# Mutating a nanobody against a bacterial oxidative damage protection protein

The target was a bacterial oxidative damage protection protein: MADISCTRCGQTREGFERPPFPGAIGARIVGEICKDCWGQWLKQQTMLINHYGLNVMDPQARTFLTRNMDAFLFKAGQNEDVDTSKQGTINW

The starting nanobody, numbered sequentially rather than by an antibody scheme, was: QVQLQESGGGLVQAGGSLRLSCAASGYTDSIYLSAWYRQAPGKEREFVAAIWSYGPAYYADSVKGRFTISRDNAKNTVYLQMNSLKPEDTAVYYCAALTYEDDEEILYWGQGTQVTVSS

Here is the predicted structure of the unmutated complex.
């Protein structure tokens, strides 16, 4: 287990040896994002799914979630108000 | 390629329980989302539950609190524990797995297992 300098929280914490998610975003998570920040994303992901009634088997829902994952993990410090944009409804 | 095989279906009385299993073989390391769907006669296939390979699970409103999806990575098997069964749960239950292969998402289905809930 190797500690990394997490680009999201700025702390030296345990990171990933293998991607926790597929594709280019998963490859970037290895080495840049600590397990604690990934856990915070998982809580945020559950909130988004429940708030918007997302069906995770729907490709549009997965695209929305991946875009939010990218912003949450790598664009921390940007002030996005996801909970107030449209109550329980998303326009793709 | 991934192959999915469901088992555990059968006849059960209302209020009873069943546990469905979905065994995966082939390129199972590429599976990142697994799900159960069901289809009753004359109805469209409907979502029941899904679980990410990294852990979180989600449910249709009609089964929340009664059904639990889980996974055993060592056995490459996904389960659906169905409690407090109702006649309305009668359907063919299908396992689905979503993979990420060569920058593409590919969806695989099992052949289905019949669940019949008698009153």
């Amino acid at each position: 287990m190797a500690d990394i300098s997490c680009t999201r929280c700025g702390q030296t914490r345990e990171g990933f040896e293998r991607p926790p998610f597929p594709g280019a975003i998963g490859a970037r998570i290895v080495g840049e994002i600590c397990k604690d920040c990934w856990g915070q994303w998982l809580k945020q992901q559950t909130m988004l799914i429940n708030h918007y009634g997302l069906n995770v088997m729907d490709p549009q829902a997965r695209t929305f979630l991946t875009r939010n994952m990218d912003a949450f993990l790598f664009k921390a410090g940007q002030n996005e108000d996801v909970d107030t944009s449209k109550q329980g409804t998303i326009n793709w | 390629q991934v192959q999915l095989q469901e088992s555990g279906g059968g006849l059960v009385q209302a209020g009873g329980s069943l546990r469905l299993s979905c065994a995966a073989s082939g390129y199972t390391d590429s599976i990142y989302l697994s799900a159960w769907y069901r289809q009753a006669p004359g109805k469209e296939r409907e979502f029941v539950a899904a679980i990410w390979s990294y852990g979180p699970a989600y449910y249709a409103d009609s089964v929340k609190g009664r059904f639990t999806i889980s996974r055993d990575n060592a056995k490459n098997t996904v389960y659906l524990q169905m409690n407090s069964l109702k006649p309305e749960d009668t359907a063919v239950y299908y396992c689905a797995a979503l993979t990420y292969e060569d920058d593409e998402e590919i969806l695989y289905w099992g052949q289905g297992t019949q669940v019949t809930v008698s009153s």

All structures and all rises or falls in binding were computed, and none was checked by experiment.

## Serine in place of Pro56

The first variant put serine in place of Pro56, in the binder's CDR2, and it was superior by the score. Proline had rested against the target's Leu42, which serine only grazed, and the binder's Tyr54 lost contact with target Phe21. Those losses did not explain the gain, though a more flexible backbone may have helped. This variant became the working design.

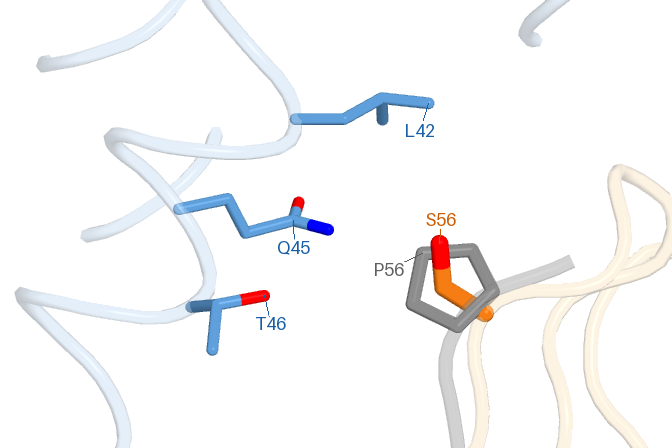
Serine (orange) in place of the binder's Pro56 (gray), with target Leu42, Gln45 and Thr46 in blue. Throughout, dashed lines are the polar contacts of just the one model drawn; a bond that most other predictions lack is treated as absent in the text.

## Valine in place of Tyr54

With valine in place of Tyr54, also in CDR2, predicted affinity was lower. Tyrosine had lain against the target's Trp38 and Leu42 and hydrogen-bonded to its Gln45. Valine met target Pro20 instead, apparently a poor exchange for a long ring with a polar tip. Tyr54 stayed.

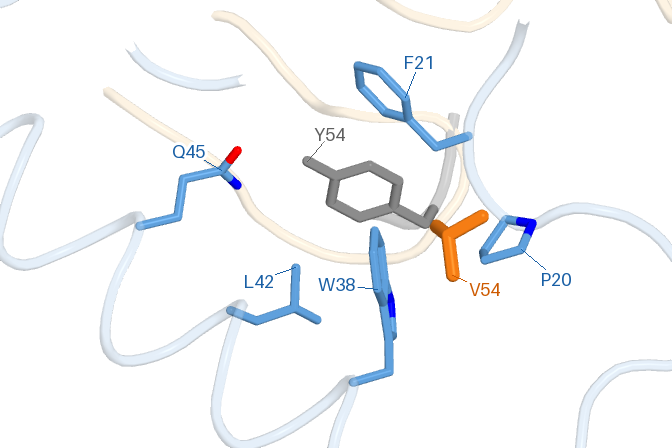
Valine in place of Tyr54, with target Pro20, Trp38, Leu42 and Gln45.

## Phenylalanine in place of Ala96

Next came phenylalanine in place of Ala96, at the base of CDR3, and it was far inferior by the score. Alanine had scarcely reached the target's Met57. The ring pressed against it, and binder Tyr54 regained target Phe21. The added contacts did not account for the loss; perhaps the site was too cramped for a ring. Alanine was kept.

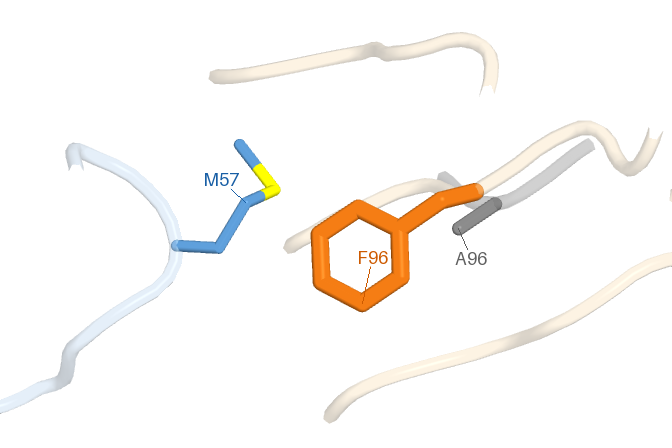
Phenylalanine in place of Ala96, with target Met57.

## Aspartate in place of Leu33

In CDR1, aspartate in place of Leu33 gave a much lower predicted affinity. Leucine had nestled against the target's Val56 and Met57. The variant could not be placed reliably on the target, so its contacts were unknown, but burying a charge against two hydrophobic side chains would probably be costly. The mutation was dropped.

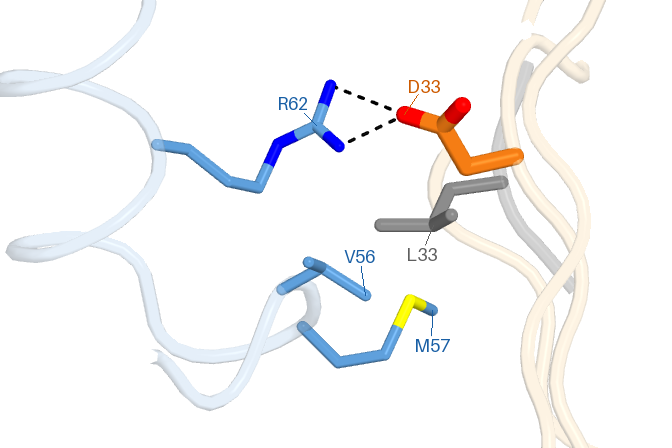
Aspartate in place of Leu33, with target Val56, Met57 and Arg62.

## Threonine in place of Leu98

Threonine in place of Leu98, in CDR3, was far inferior to the working design by the score. Leucine had leaned on the target's Arg62, whose long side chain offers nonpolar surface as well as charge. No trustworthy complex emerged with threonine, which may have been too short and polar for that role. Leu98 remained.

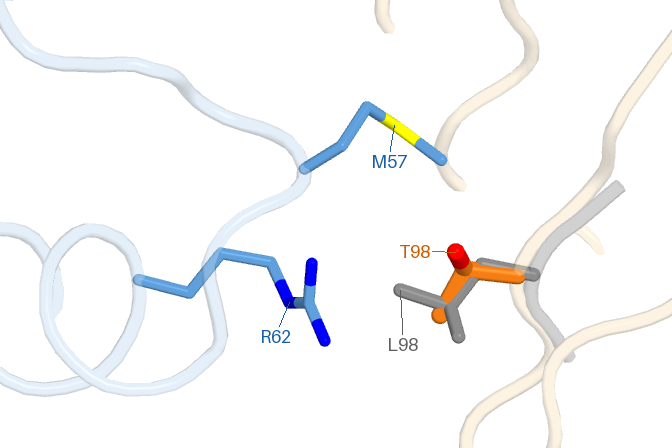
Threonine in place of Leu98, with target Met57 and Arg62.

## Phenylalanine in place of Tyr58

Predicted affinity was much lower with phenylalanine in place of Tyr58, in CDR2. Tyrosine had hydrogen-bonded to the target's Gln45 and Thr46 while touching its Thr46 and Ile49. Phenylalanine kept Ile49 and reached target Val56, but made neither bond.

Elsewhere, binder Tyr37 gained a hydrogen bond to target Asn55, binder Trp52 traded target Val56 for Gln45, and binder Ala35 and Phe47 left target Met57. Since only a hydroxyl had been removed, its bonds likely helped seat the whole binder. Tyrosine was retained.

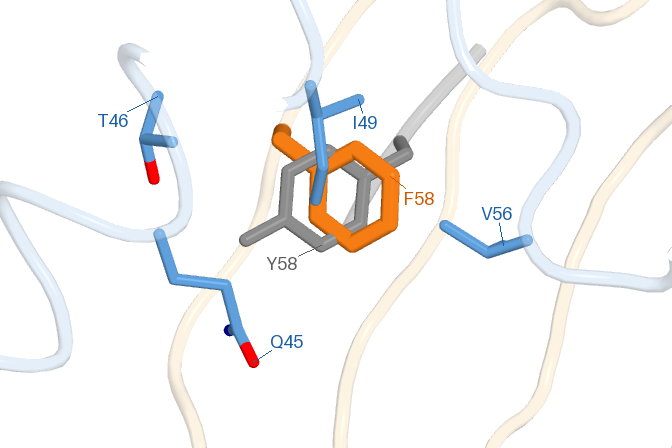
Phenylalanine in place of Tyr58, with target Gln45, Thr46, Ile49 and Val56.

## Valine in place of Leu107

A variant with valine in place of Leu107, in CDR3, was inferior by the score. Valine settled against the target's Met57, which leucine had only brushed, but the binder's Leu33, Ala35 and Phe47 all lost that methionine. New contacts from binder Tyr32, Tyr37 and Trp52 to target Phe21, Asn55 and Gln45, respectively, seemed not to compensate. The working design stood.

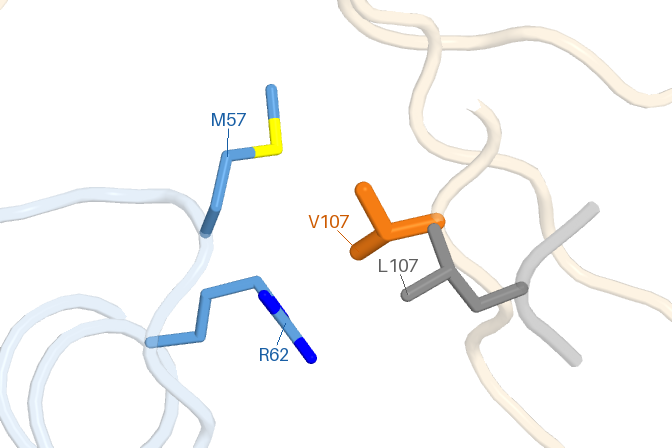
Valine in place of Leu107, with target Met57 and Arg62.

## Valine in place of Glu105

Valine in place of Glu105, also in CDR3, left predicted affinity far lower. Glutamate had formed a salt bridge with the target's Arg62, whereas valine hardly reached it. Among other shifts, binder Trp52 lost that arginine too, and binder Leu98 picked up target Met57. The missing charge pair was the likeliest cause, and Glu105 was kept.

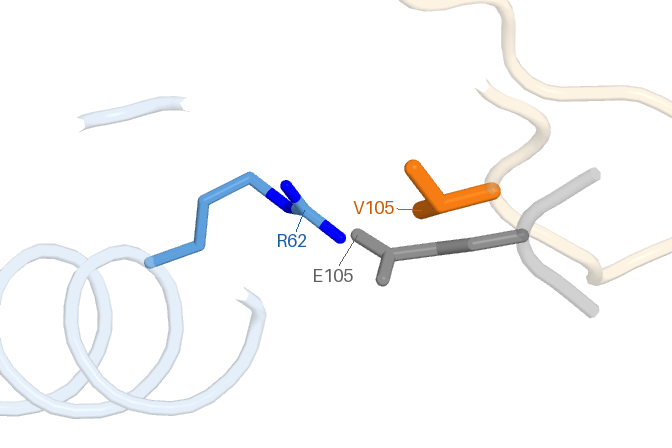
Valine in place of Glu105, with target Arg62.

## Phenylalanine in place of Tyr32

Back in CDR1, phenylalanine in place of Tyr32 gave a higher predicted affinity. The ring still lay on the target's Pro22 and now also met its Arg62, while binder Leu98 gained target Met57. This tyrosine had made no hydrogen bond to the target, so shedding its hydroxyl may have let the ring settle at little cost. Phe32 joined Ser56 in the working design.

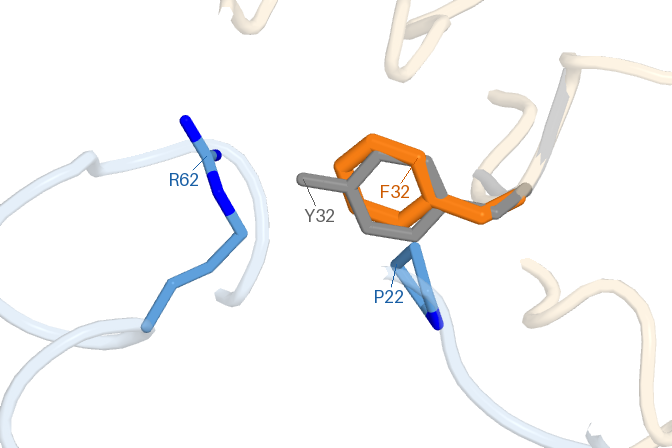
Phenylalanine in place of Tyr32, with target Pro22 and Arg62.

## Leucine in place of Tyr58

Leucine in place of the binder's Tyr58 proved far inferior by the score. It held on to target Ile49 but gave up the hydrogen bonds to target Gln45 and Thr46. Binder Ala35 and Phe47 again lost target Met57, and Phe47 also lost target Asn55. As with phenylalanine here, hydrophobic contact alone appeared insufficient, and Tyr58 stayed.

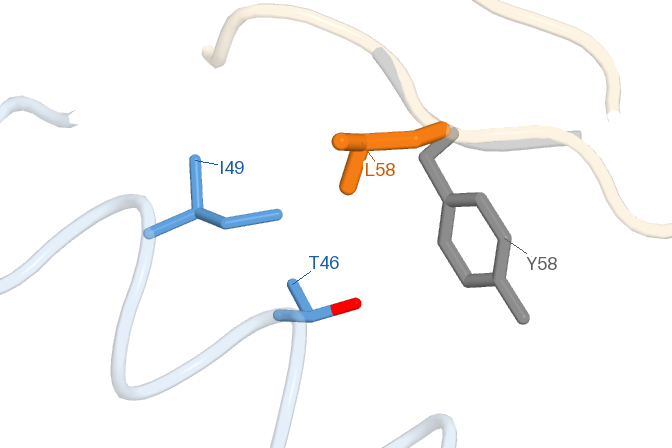
Leucine in place of Tyr58, with the old binder overlaid on the new pose, beside target Thr46 and Ile49.

## Glutamate in place of Trp52

With glutamate in place of Trp52, in CDR2, predicted affinity was much lower. Tryptophan had spanned the target's Phe21, Val56 and Arg62. Glutamate exchanged these for a hydrogen bond to target Gln45, while binder Tyr54 lost its own bond to that residue and binder Phe47 left target Asn55 and Met57. A charge was probably a poor substitute for an aromatic face, and the variant was set aside.

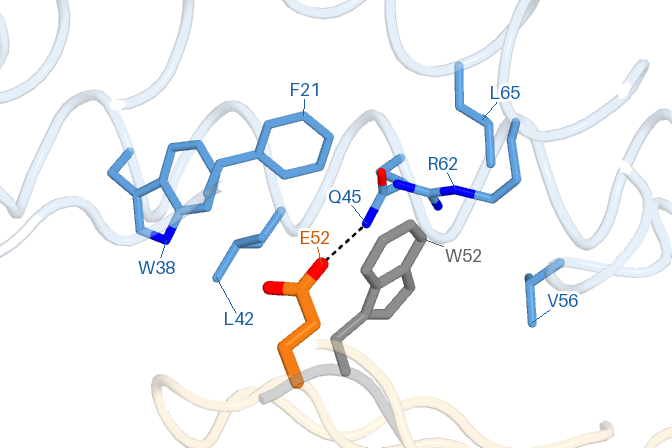
Glutamate in place of Trp52, with target Phe21, Gln45, Val56 and Arg62.

## Valine in place of Tyr54, alongside Phe32

Valine in place of Tyr54 came up again, now in the binder carrying Phe32, and was once more inferior by the score. As before, contact with target Pro20 replaced those with target Trp38, Leu42 and Gln45. The change in CDR1 had evidently not altered this preference, and Tyr54 remained.

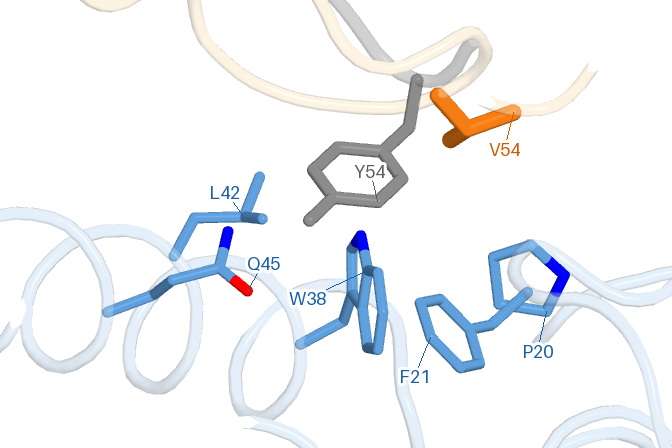
Valine in place of Tyr54, with target Pro20, Phe21, Trp38, Leu42 and Gln45.

## Tryptophan in place of Phe32

Tryptophan in place of the binder's Phe32 was far inferior by the score. The larger ring kept target Pro22 and Arg62 and added target Phe21. However, binder Phe47 lost target Asn55, and binder Leu98 lost target Met57. The bulk may have nudged the binder out of position, though the contacts did not clearly explain so large a drop. Phe32 was retained.

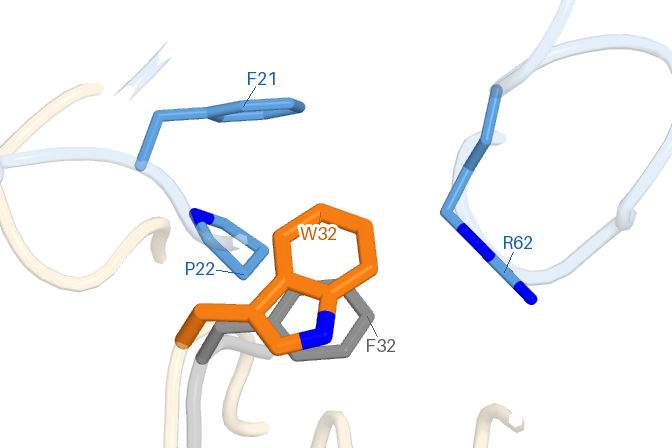
Tryptophan in place of Phe32, with target Phe21, Pro22 and Arg62.

## Tyrosine in place of Trp52

Tyrosine in place of the binder's Trp52 brought a higher predicted affinity. It kept target Val56 and touched target Gln45, letting go of the target's Phe21 and Arg62, while binder Leu98 lost target Met57. The contacts offered no obvious reason for the gain, but a smaller ring may have fitted more comfortably. Tyr52 was carried into the working design.

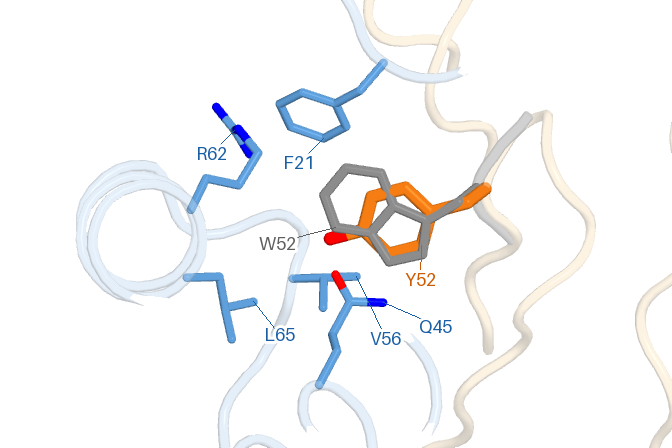
Tyrosine in place of Trp52, with target Phe21, Gln45, Val56 and Arg62.

## Phenylalanine in place of Tyr52

With phenylalanine in place of the binder's Tyr52, predicted affinity was essentially unchanged. The ring stayed on target Val56 but no longer met target Gln45. This suggested that a single aromatic ring mattered more here than either the hydroxyl or the glutamine contact. The working design kept tyrosine.

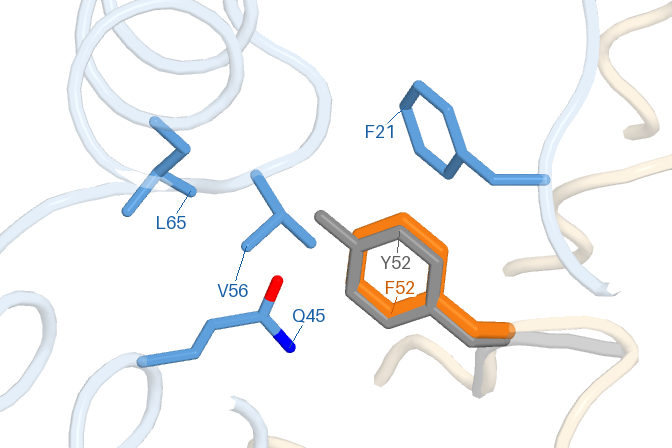
Phenylalanine in place of Tyr52, with target Phe21, Gln45, Val56 and Leu65.

## Leucine in place of Tyr54

Leucine in place of the binder's Tyr54 made a variant that was far inferior by the score. Like valine, it touched target Pro20 and abandoned target Trp38, Leu42 and the hydrogen bond to Gln45. Both mutations removed ring and hydroxyl together, so neither showed which mattered more. Tyr54 stayed.

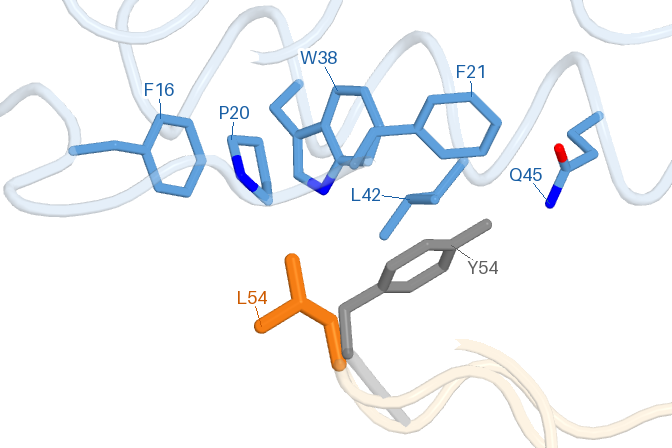
Leucine in place of Tyr54, with target Pro20, Trp38, Leu42 and Gln45.

## Glutamine in place of Leu33

Glutamine in place of the binder's Leu33 gave a far lower predicted affinity. Where leucine had sat against target Val56 and Met57, glutamine yielded no dependable model of the complex. Because glutamine is neutral, the trouble it shared with aspartate was plausibly polarity rather than charge alone. Leucine was kept.

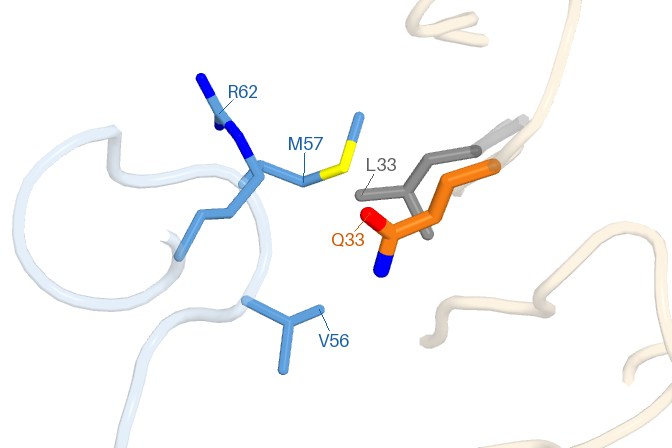
Glutamine in place of Leu33, with target Val56, Met57 and Arg62.

## Phe32, Tyr52 and Ser56 together

The best design carried phenylalanine in place of Tyr32, tyrosine in place of Trp52 and serine in place of Pro56. It was far superior to the starting nanobody by the score, and its interface was modelled with confidence.

Its sequence was: QVQLQESGGGLVQAGGSLRLSCAASGYTDSIFLSAWYRQAPGKEREFVAAIYSYGSAYYADSVKGRFTISRDNAKNTVYLQMNSLKPEDTAVYYCAALTYEDDEEILYWGQGTQVTVSS

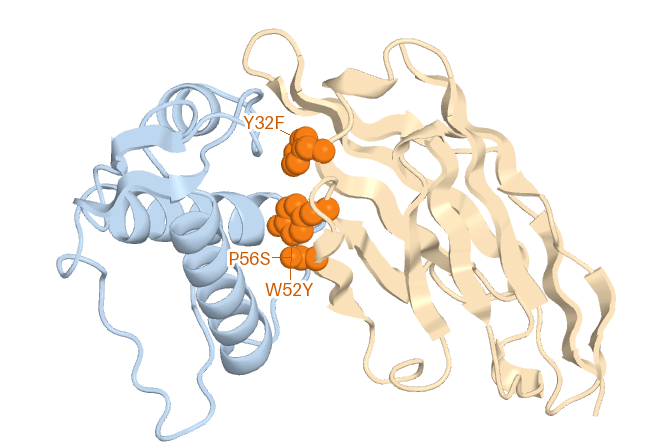
The whole final complex, with the target pale blue, the binder pale orange and its mutated side chains Phe32, Tyr52 and Ser56 as orange spheres.

So what did this target want from a binder? Along its helical surface from Trp38 to Ile49, the predictions favored tyrosines at binder positions 54 and 58, combining packing with hydrogen bonds to target Gln45 and, for Tyr58, target Thr46. At the target's Val56 and Met57, they favored the binder's hydrophobic Leu33, with binder Ala35, Tyr37 and Phe47 also surrounding the methionine. At the target's Arg62, they favored the binder's Glu105 for charge and Leu98 for packing.

They also preferred modest rings on the binder, phenylalanine at 32 and tyrosine or phenylalanine at 52, along with serine over proline at 56 and leucine over valine at 107. They argued against polar replacements for the binder's Leu33 and Leu98, a negative charge at 52, extra bulk at 32 or 96, and giving up the salt bridge or the hydrogen-bonding tyrosines. A new contact, by itself, was no guarantee of higher predicted affinity.